The target is a DUF4258 domain-containing protein from Alphaproteobacteria.

Target sequence: MAFSMTRHARERTTARNIPPMIVEMIVEYGDSRECGAGARSYVLTGNSMRAIRKVAGKEIAKVIEPYRTQKAYVIENAGRIITAAFAYTH

Starting nanobody, numbered sequentially along the chain: QVQLQESGGGLVQAGGSLRLSCAASRSLSNIIITNWYRQPPGMQRELVATITGDDIISYADSVKGRFTISRDRARNTVYLQMNSLKPEDTGVYYCNANEYSDGGRGFDDYWGQGTQVTVSS

Every structure and every effect on binding here is a computed prediction, not a measurement.

## G53P

Q: Briefly, what is G53P predicted to do to binding?

A: It impairs it severely. The binder's G53, in CDR2, only grazes target Y73, yet with proline there the model cannot place the binder confidently. Proline restricts the backbone and lacks an amide hydrogen, so the loop may need something glycine allows.

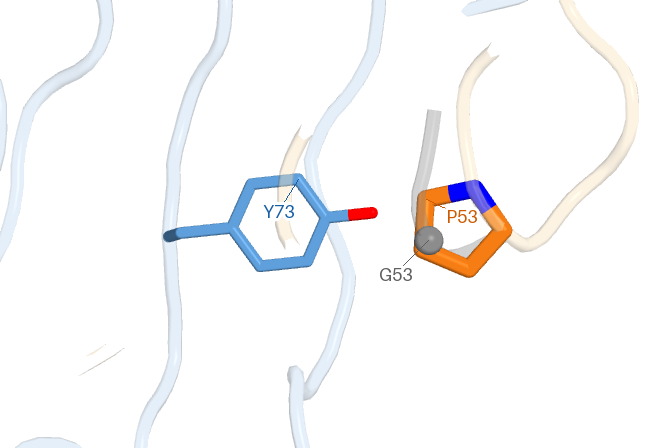
G53P beside target Y73, with the old residue in gray, the new in orange and the target in blue. These views use one predicted model apiece and draw its polar contacts as dashes; the text follows the consensus of the predictions, so the two can differ.

## S101N

Q: Does S101N improve predicted binding?

A: No, it makes it worse. Neither residue at this CDR3 position makes lasting contact with the target. The binder's N30 does lose its hydrogen bond to target K71, suggesting an indirect effect.

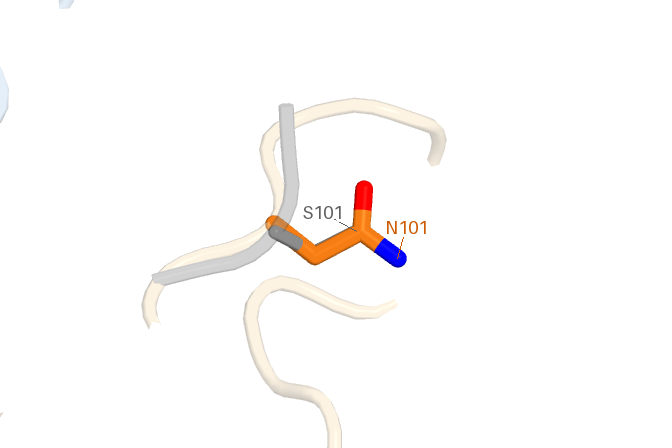
S101N, with no target residue near enough to draw.

## G106T

Q: Good or bad for modelled binding: G106T?

A: Very bad. This CDR3 glycine brushes target V43 and T45, while threonine makes no stable contact. New contacts form with target Y88 and R68, but binder I32 and T52 come off target I75, and binder N30 stops packing against target K71. A branched residue may bend the loop unfavorably.

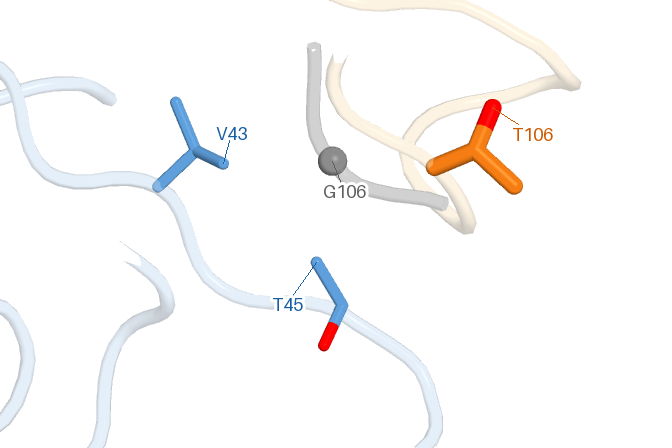
G106T with target V43 and T45.

## L28F

Q: Is it correct that L28F is predicted to outperform the baseline?

A: No, it underperforms. Position 28 in CDR1 goes from no regular contact to a hydrogen bond between its backbone and target T89. Meanwhile, binder N35 loses its bond to the backbone of target C35, and the new ring finds nothing on the target to rest against.

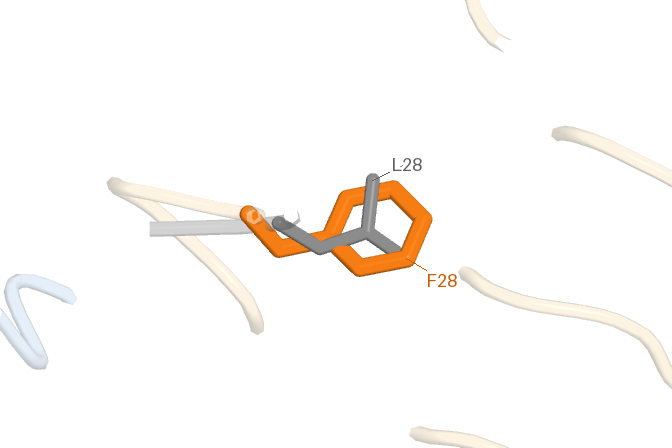
L28F, with no target residue in drawing range.

## N30M/G104R/G106H

Q: If you tried N30M/G104R/G106H, what outcome would you anticipate?

A: A decline in predicted binding. In CDR1, M30 gives up the hydrogen bond to target K71 and packs against target V43, K71, Y73 and A87. Both CDR3 replacements lose the glycines' light touch on the target. The binder shifts, and its Y100 parts from target L44 and K71. No one mutation can be singled out.

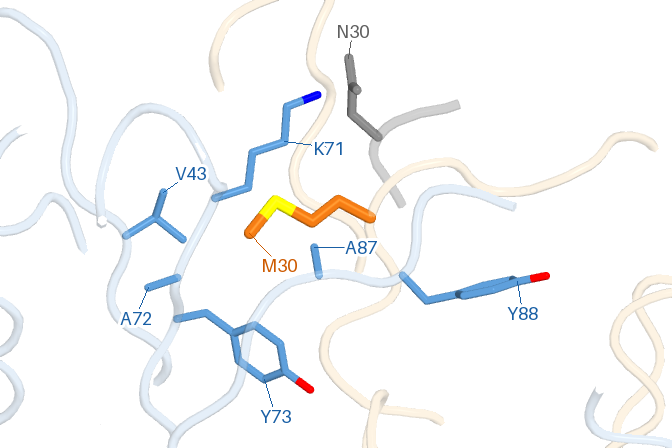
N30M among target V43, K71, Y73 and A87.

## F107H

Q: How does F107H compare with the baseline?

A: It is predicted to outperform it. The binder's F107, in CDR3, lies across target D31 to R33 and S41 to V43. Histidine keeps all that packing except Y42, and adds hydrogen bonds to target D31 and to the side chain and backbone of S41. This largely polar patch seems to suit a ring that can hydrogen bond. F107H joins the baseline.

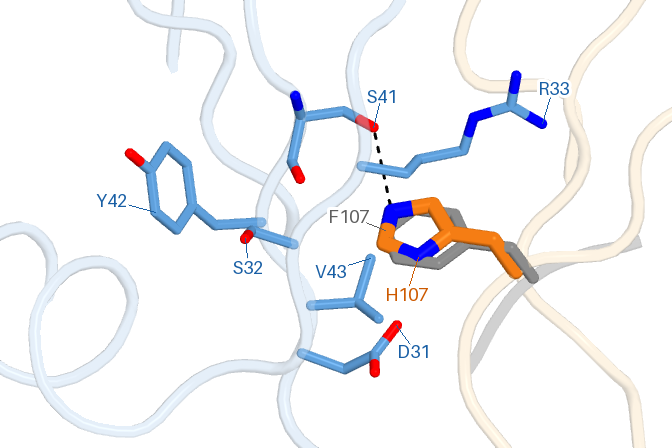
F107H against target D31 to R33 and S41 to V43.

## Y100W/R105T/D109N

Q: Briefly, what does Y100W/R105T/D109N do to modelled binding?

A: It improves it. All three sit in CDR3. W100 loses tyrosine's hydrogen bond to the backbone of target L44, but extends its packing from target V43 and K71 to A87. T105, like the arginine, only skims the surface. N109 still leans on target R33, without the salt bridge.

Elsewhere, binder N98 gains a hydrogen bond to target R33 and binder D102 forms a salt bridge with target R68, while binder H107 lets go of target D31. The credit belongs to the set, and all three carry forward.

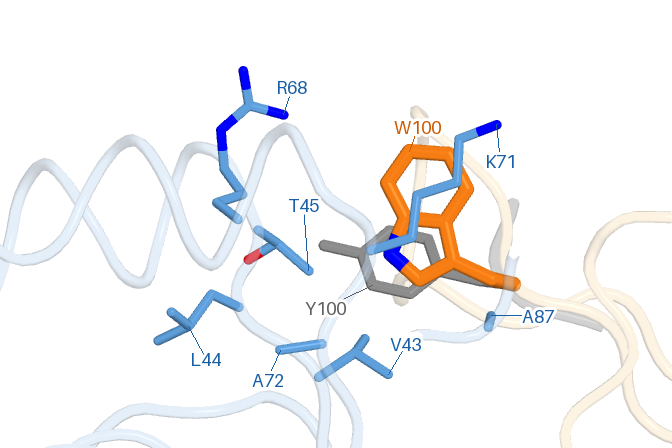
Y100W with target V43, L44, K71 and A87.

## I33E/H107F/N109D

Q: Does I33E/H107F/N109D improve predicted binding?

A: No, it makes it far worse, leaving no reliable docking. Two mutations restore starting residues that docked before, so suspicion falls on I33E, though it is not tested alone. It puts a charge where the CDR1 isoleucine covered nonpolar target C35 and I75.

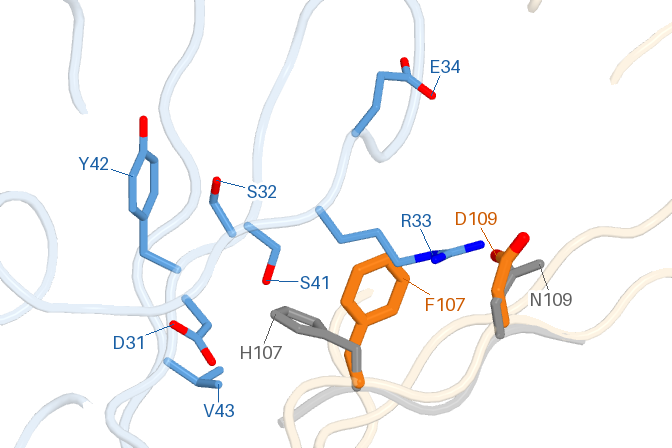
H107F and N109D laid onto the earlier pose, near target R33, S41 and V43.

## I56D

Q: Good or bad for computed binding: I56D?

A: Very bad. The binder's I56, in CDR2, rests against target R12. Aspartate might seem a natural partner for arginine, but the model finds no convincing arrangement. Isoleucine's greasy bulk may matter more here than a matching charge.

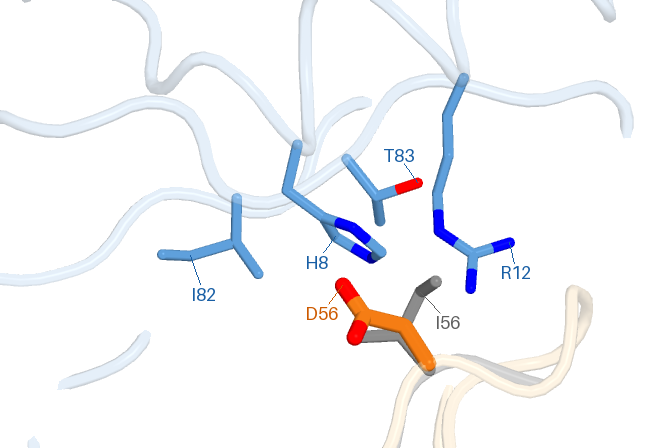
I56D near target H8, R12, I82 and T83.

## N98I

Q: Is it correct that N98I beats the baseline in predicted binding?

A: Yes, it does. This CDR3 position trades a hydrogen bond to target R33 for packing against both R33 and C35. Arginine has a nonpolar stalk, and covering it along with the cysteine plausibly pays more than the polar bond did. N98I enters the baseline.

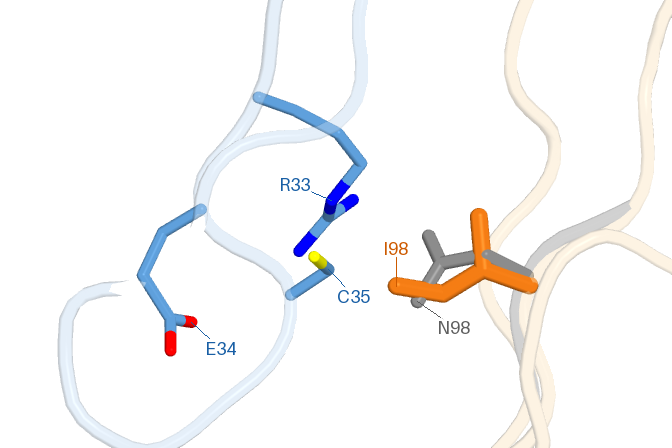
N98I beside target R33, E34 and C35.

## D102G

Q: If you tried D102G, what would you expect for binding?

A: A steep predicted decline. The CDR3 salt bridge to target R68 disappears, and glycine offers no replacement. The binder settles differently, gaining some contacts but pulling its N30 off target K71 and its I33 off target I75.

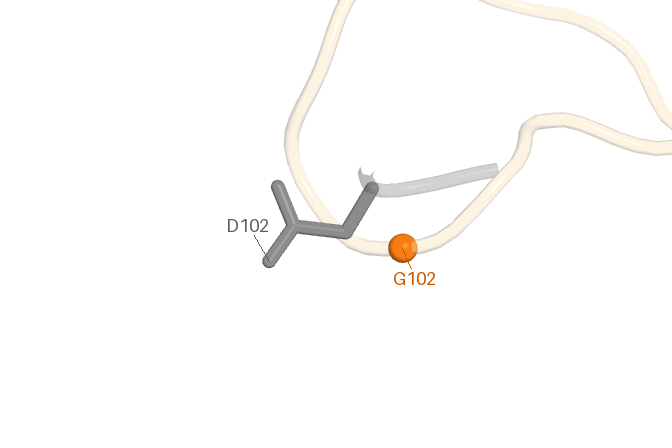
D102G, with the old binder laid onto the new pose and no target residue close enough to show.

## D102Q

Q: How does D102Q measure up against the baseline?

A: It is predicted to fall far short. Glutamine is polar but neutral, and it too fails to hold target R68. Again the binder moves and its N30 leaves target K71. Together, the two substitutions suggest that aspartate's negative charge helps anchor CDR3.

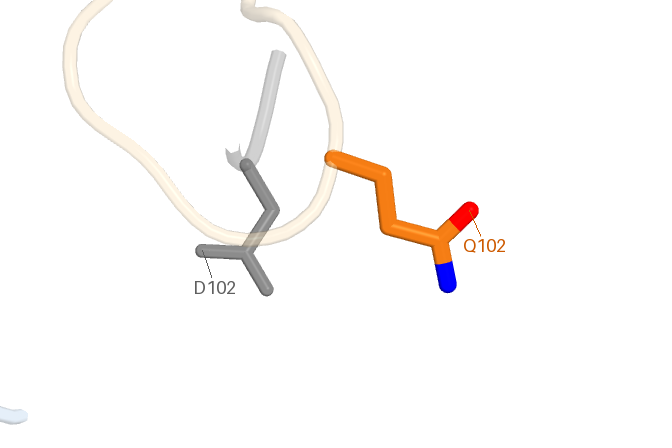
D102Q, with the old binder overlaid on the new pose and no target residue nearby.

## G104S

Q: Briefly, how does G104S affect predicted binding?

A: It impairs it. This CDR3 glycine sits lightly against target D31 and T45. With serine, the backbone hydrogen bonds to target K71, but binder D102 loses its salt bridge to target R68, apparently a poor exchange.

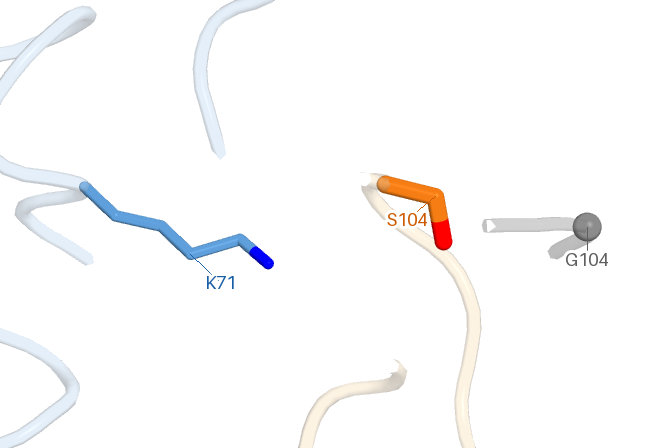
G104S near target K71, with the old binder laid onto the new pose.

## T52N

Q: Does T52N improve modelled binding?

A: No, it makes it much worse, and the binder has no dependable placement. In CDR2, T52 nestles against target I75 and T83. Asparagine lacks threonine's branch and methyl group, and probably fits that nonpolar contact poorly.

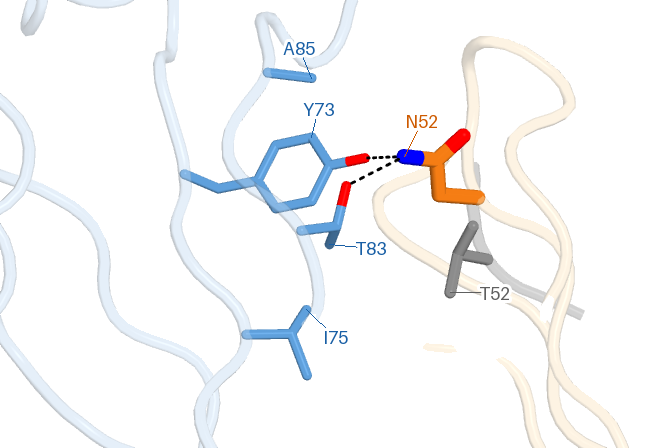
T52N with target Y73, I75, T83 and A85.

## W100Y

Q: Good or bad for predicted binding: W100Y?

A: Neither, and tryptophan stays. Tyrosine keeps the packing on target V43 and K71, loses target A87 and recovers the hydrogen bond to the backbone of target L44. Either ring seems to serve, which hints that the earlier triple mutant's gain did not rest on tryptophan alone.

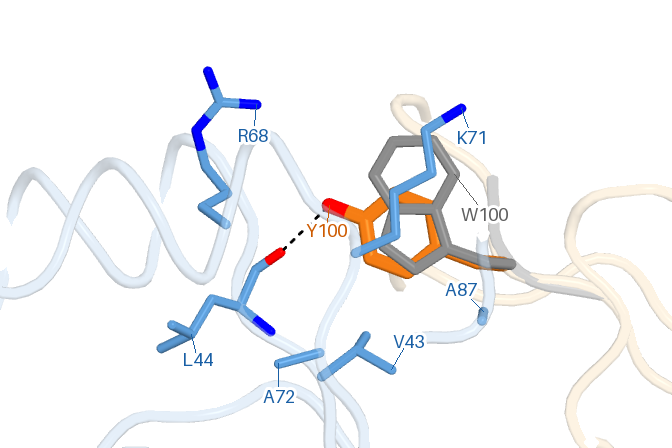
W100Y among target V43, L44, K71 and A87.

## N35L/T52Y/N109D

Q: Is it correct that N35L/T52Y/N109D is modelled to outperform the baseline?

A: No, it underperforms. Binder D109 regains the salt bridge to target R33, but binder L35 cannot make asparagine's hydrogen bond to the backbone of target C35. Binder Y52 keeps target I75 and swaps T83 for I82. Binder I32 and I33 both leave target I75, perhaps crowded out by the ring, though the mutations' effects cannot be separated.

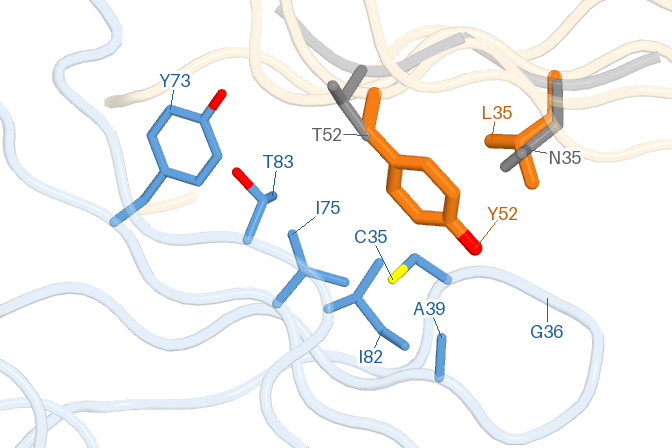
T52Y and N35L with target C35, G36, I75, I82 and T83.

## I98L/G106F/H107D

Q: If you tried I98L/G106F/H107D, what would you anticipate?

A: A large drop in predicted binding. Binder L98 preserves the packing on target R33 and C35, but F106 and D107 find no lasting partners. Histidine's packing and its hydrogen bonds to target S41 vanish, and binder I33 and T52 leave target I75. Losing the ring, replacing the glycine or both could be responsible.

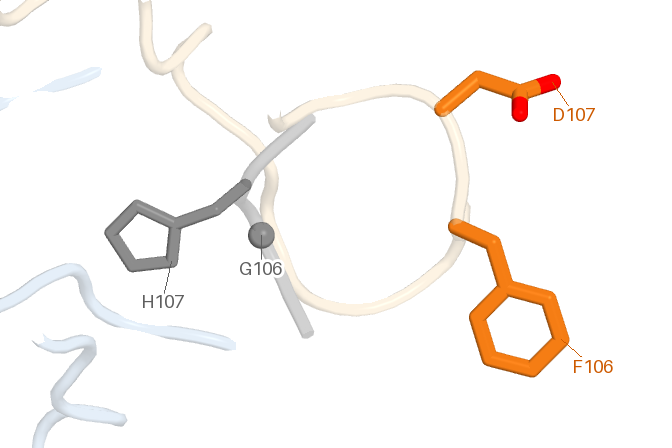
H107D and G106F, with the old binder laid onto the new pose and no target residue within range.

## G53Y/I56F/I98M

Q: How does G53Y/I56F/I98M compare with the baseline?

A: It is predicted to do far worse. Binder Y53 exchanges glycine's backbone hydrogen bond to target Y73 for packing on Y73 and A87 to T89. Binder F56 moves from target T83 to H8 and I82, while M98 keeps isoleucine's partners. Binder I32, I33 and T52 all lose target I75, so the two new CDR2 rings may be prying the central contact apart.

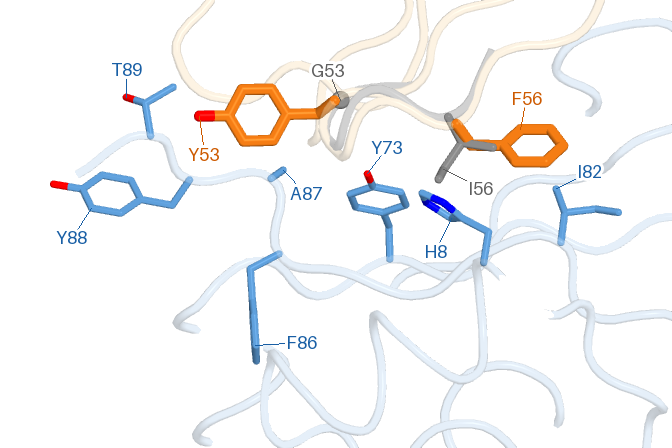
G53Y and I56F with target H8, Y73, I82 and A87 to T89.

## What this target wants

The best design carries N98I/Y100W/R105T/F107H/D109N, all in CDR3. Its modelled interface is confident, and it is predicted to bind far better than the start.

Final sequence: QVQLQESGGGLVQAGGSLRLSCAASRSLSNIIITNWYRQPPGMQRELVATITGDDIISYADSVKGRFTISRDRARNTVYLQMNSLKPEDTGVYYCNAIEWSDGGTGHDNYWGQGTQVTVSS

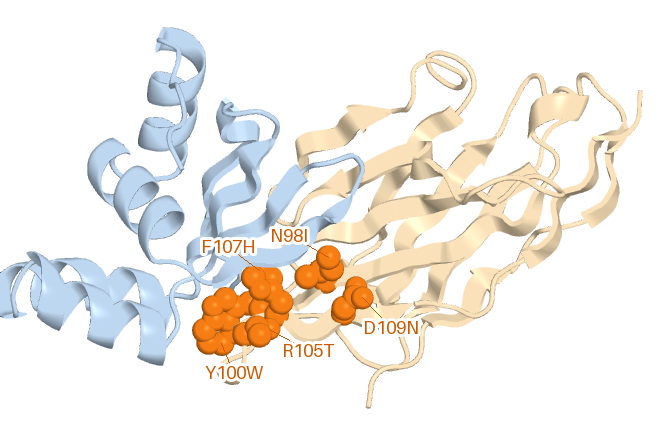
The final complex, with the target pale blue, the binder pale orange and the changed side chains as orange spheres.

The predictions favor a snug, mostly nonpolar center, with binder I32, I33 and T52 on target I75 and binder I56 alongside on target T83. Binder G53 and D54 hydrogen bond to target Y73, and D54 also pairs with target R16. Binder N30 and N35 add hydrogen bonds to target K71 and the backbone of target C35.

In CDR3, they favor an aliphatic residue at 98 against target R33 and C35, and an aromatic ring at 100 over target V43 and K71. Position 102 wants aspartate facing target R68, and 107 wants histidine bonding to target S41. A salt bridge from binder 109 to target R33 appears dispensable.

They disfavor replacing the binder's glycines at 53, 104 and 106, removing the charge at 102, and putting acids at 56 or, probably, 33. Above all, new contacts at the edges never make up for losing the hold on target I75 in these models.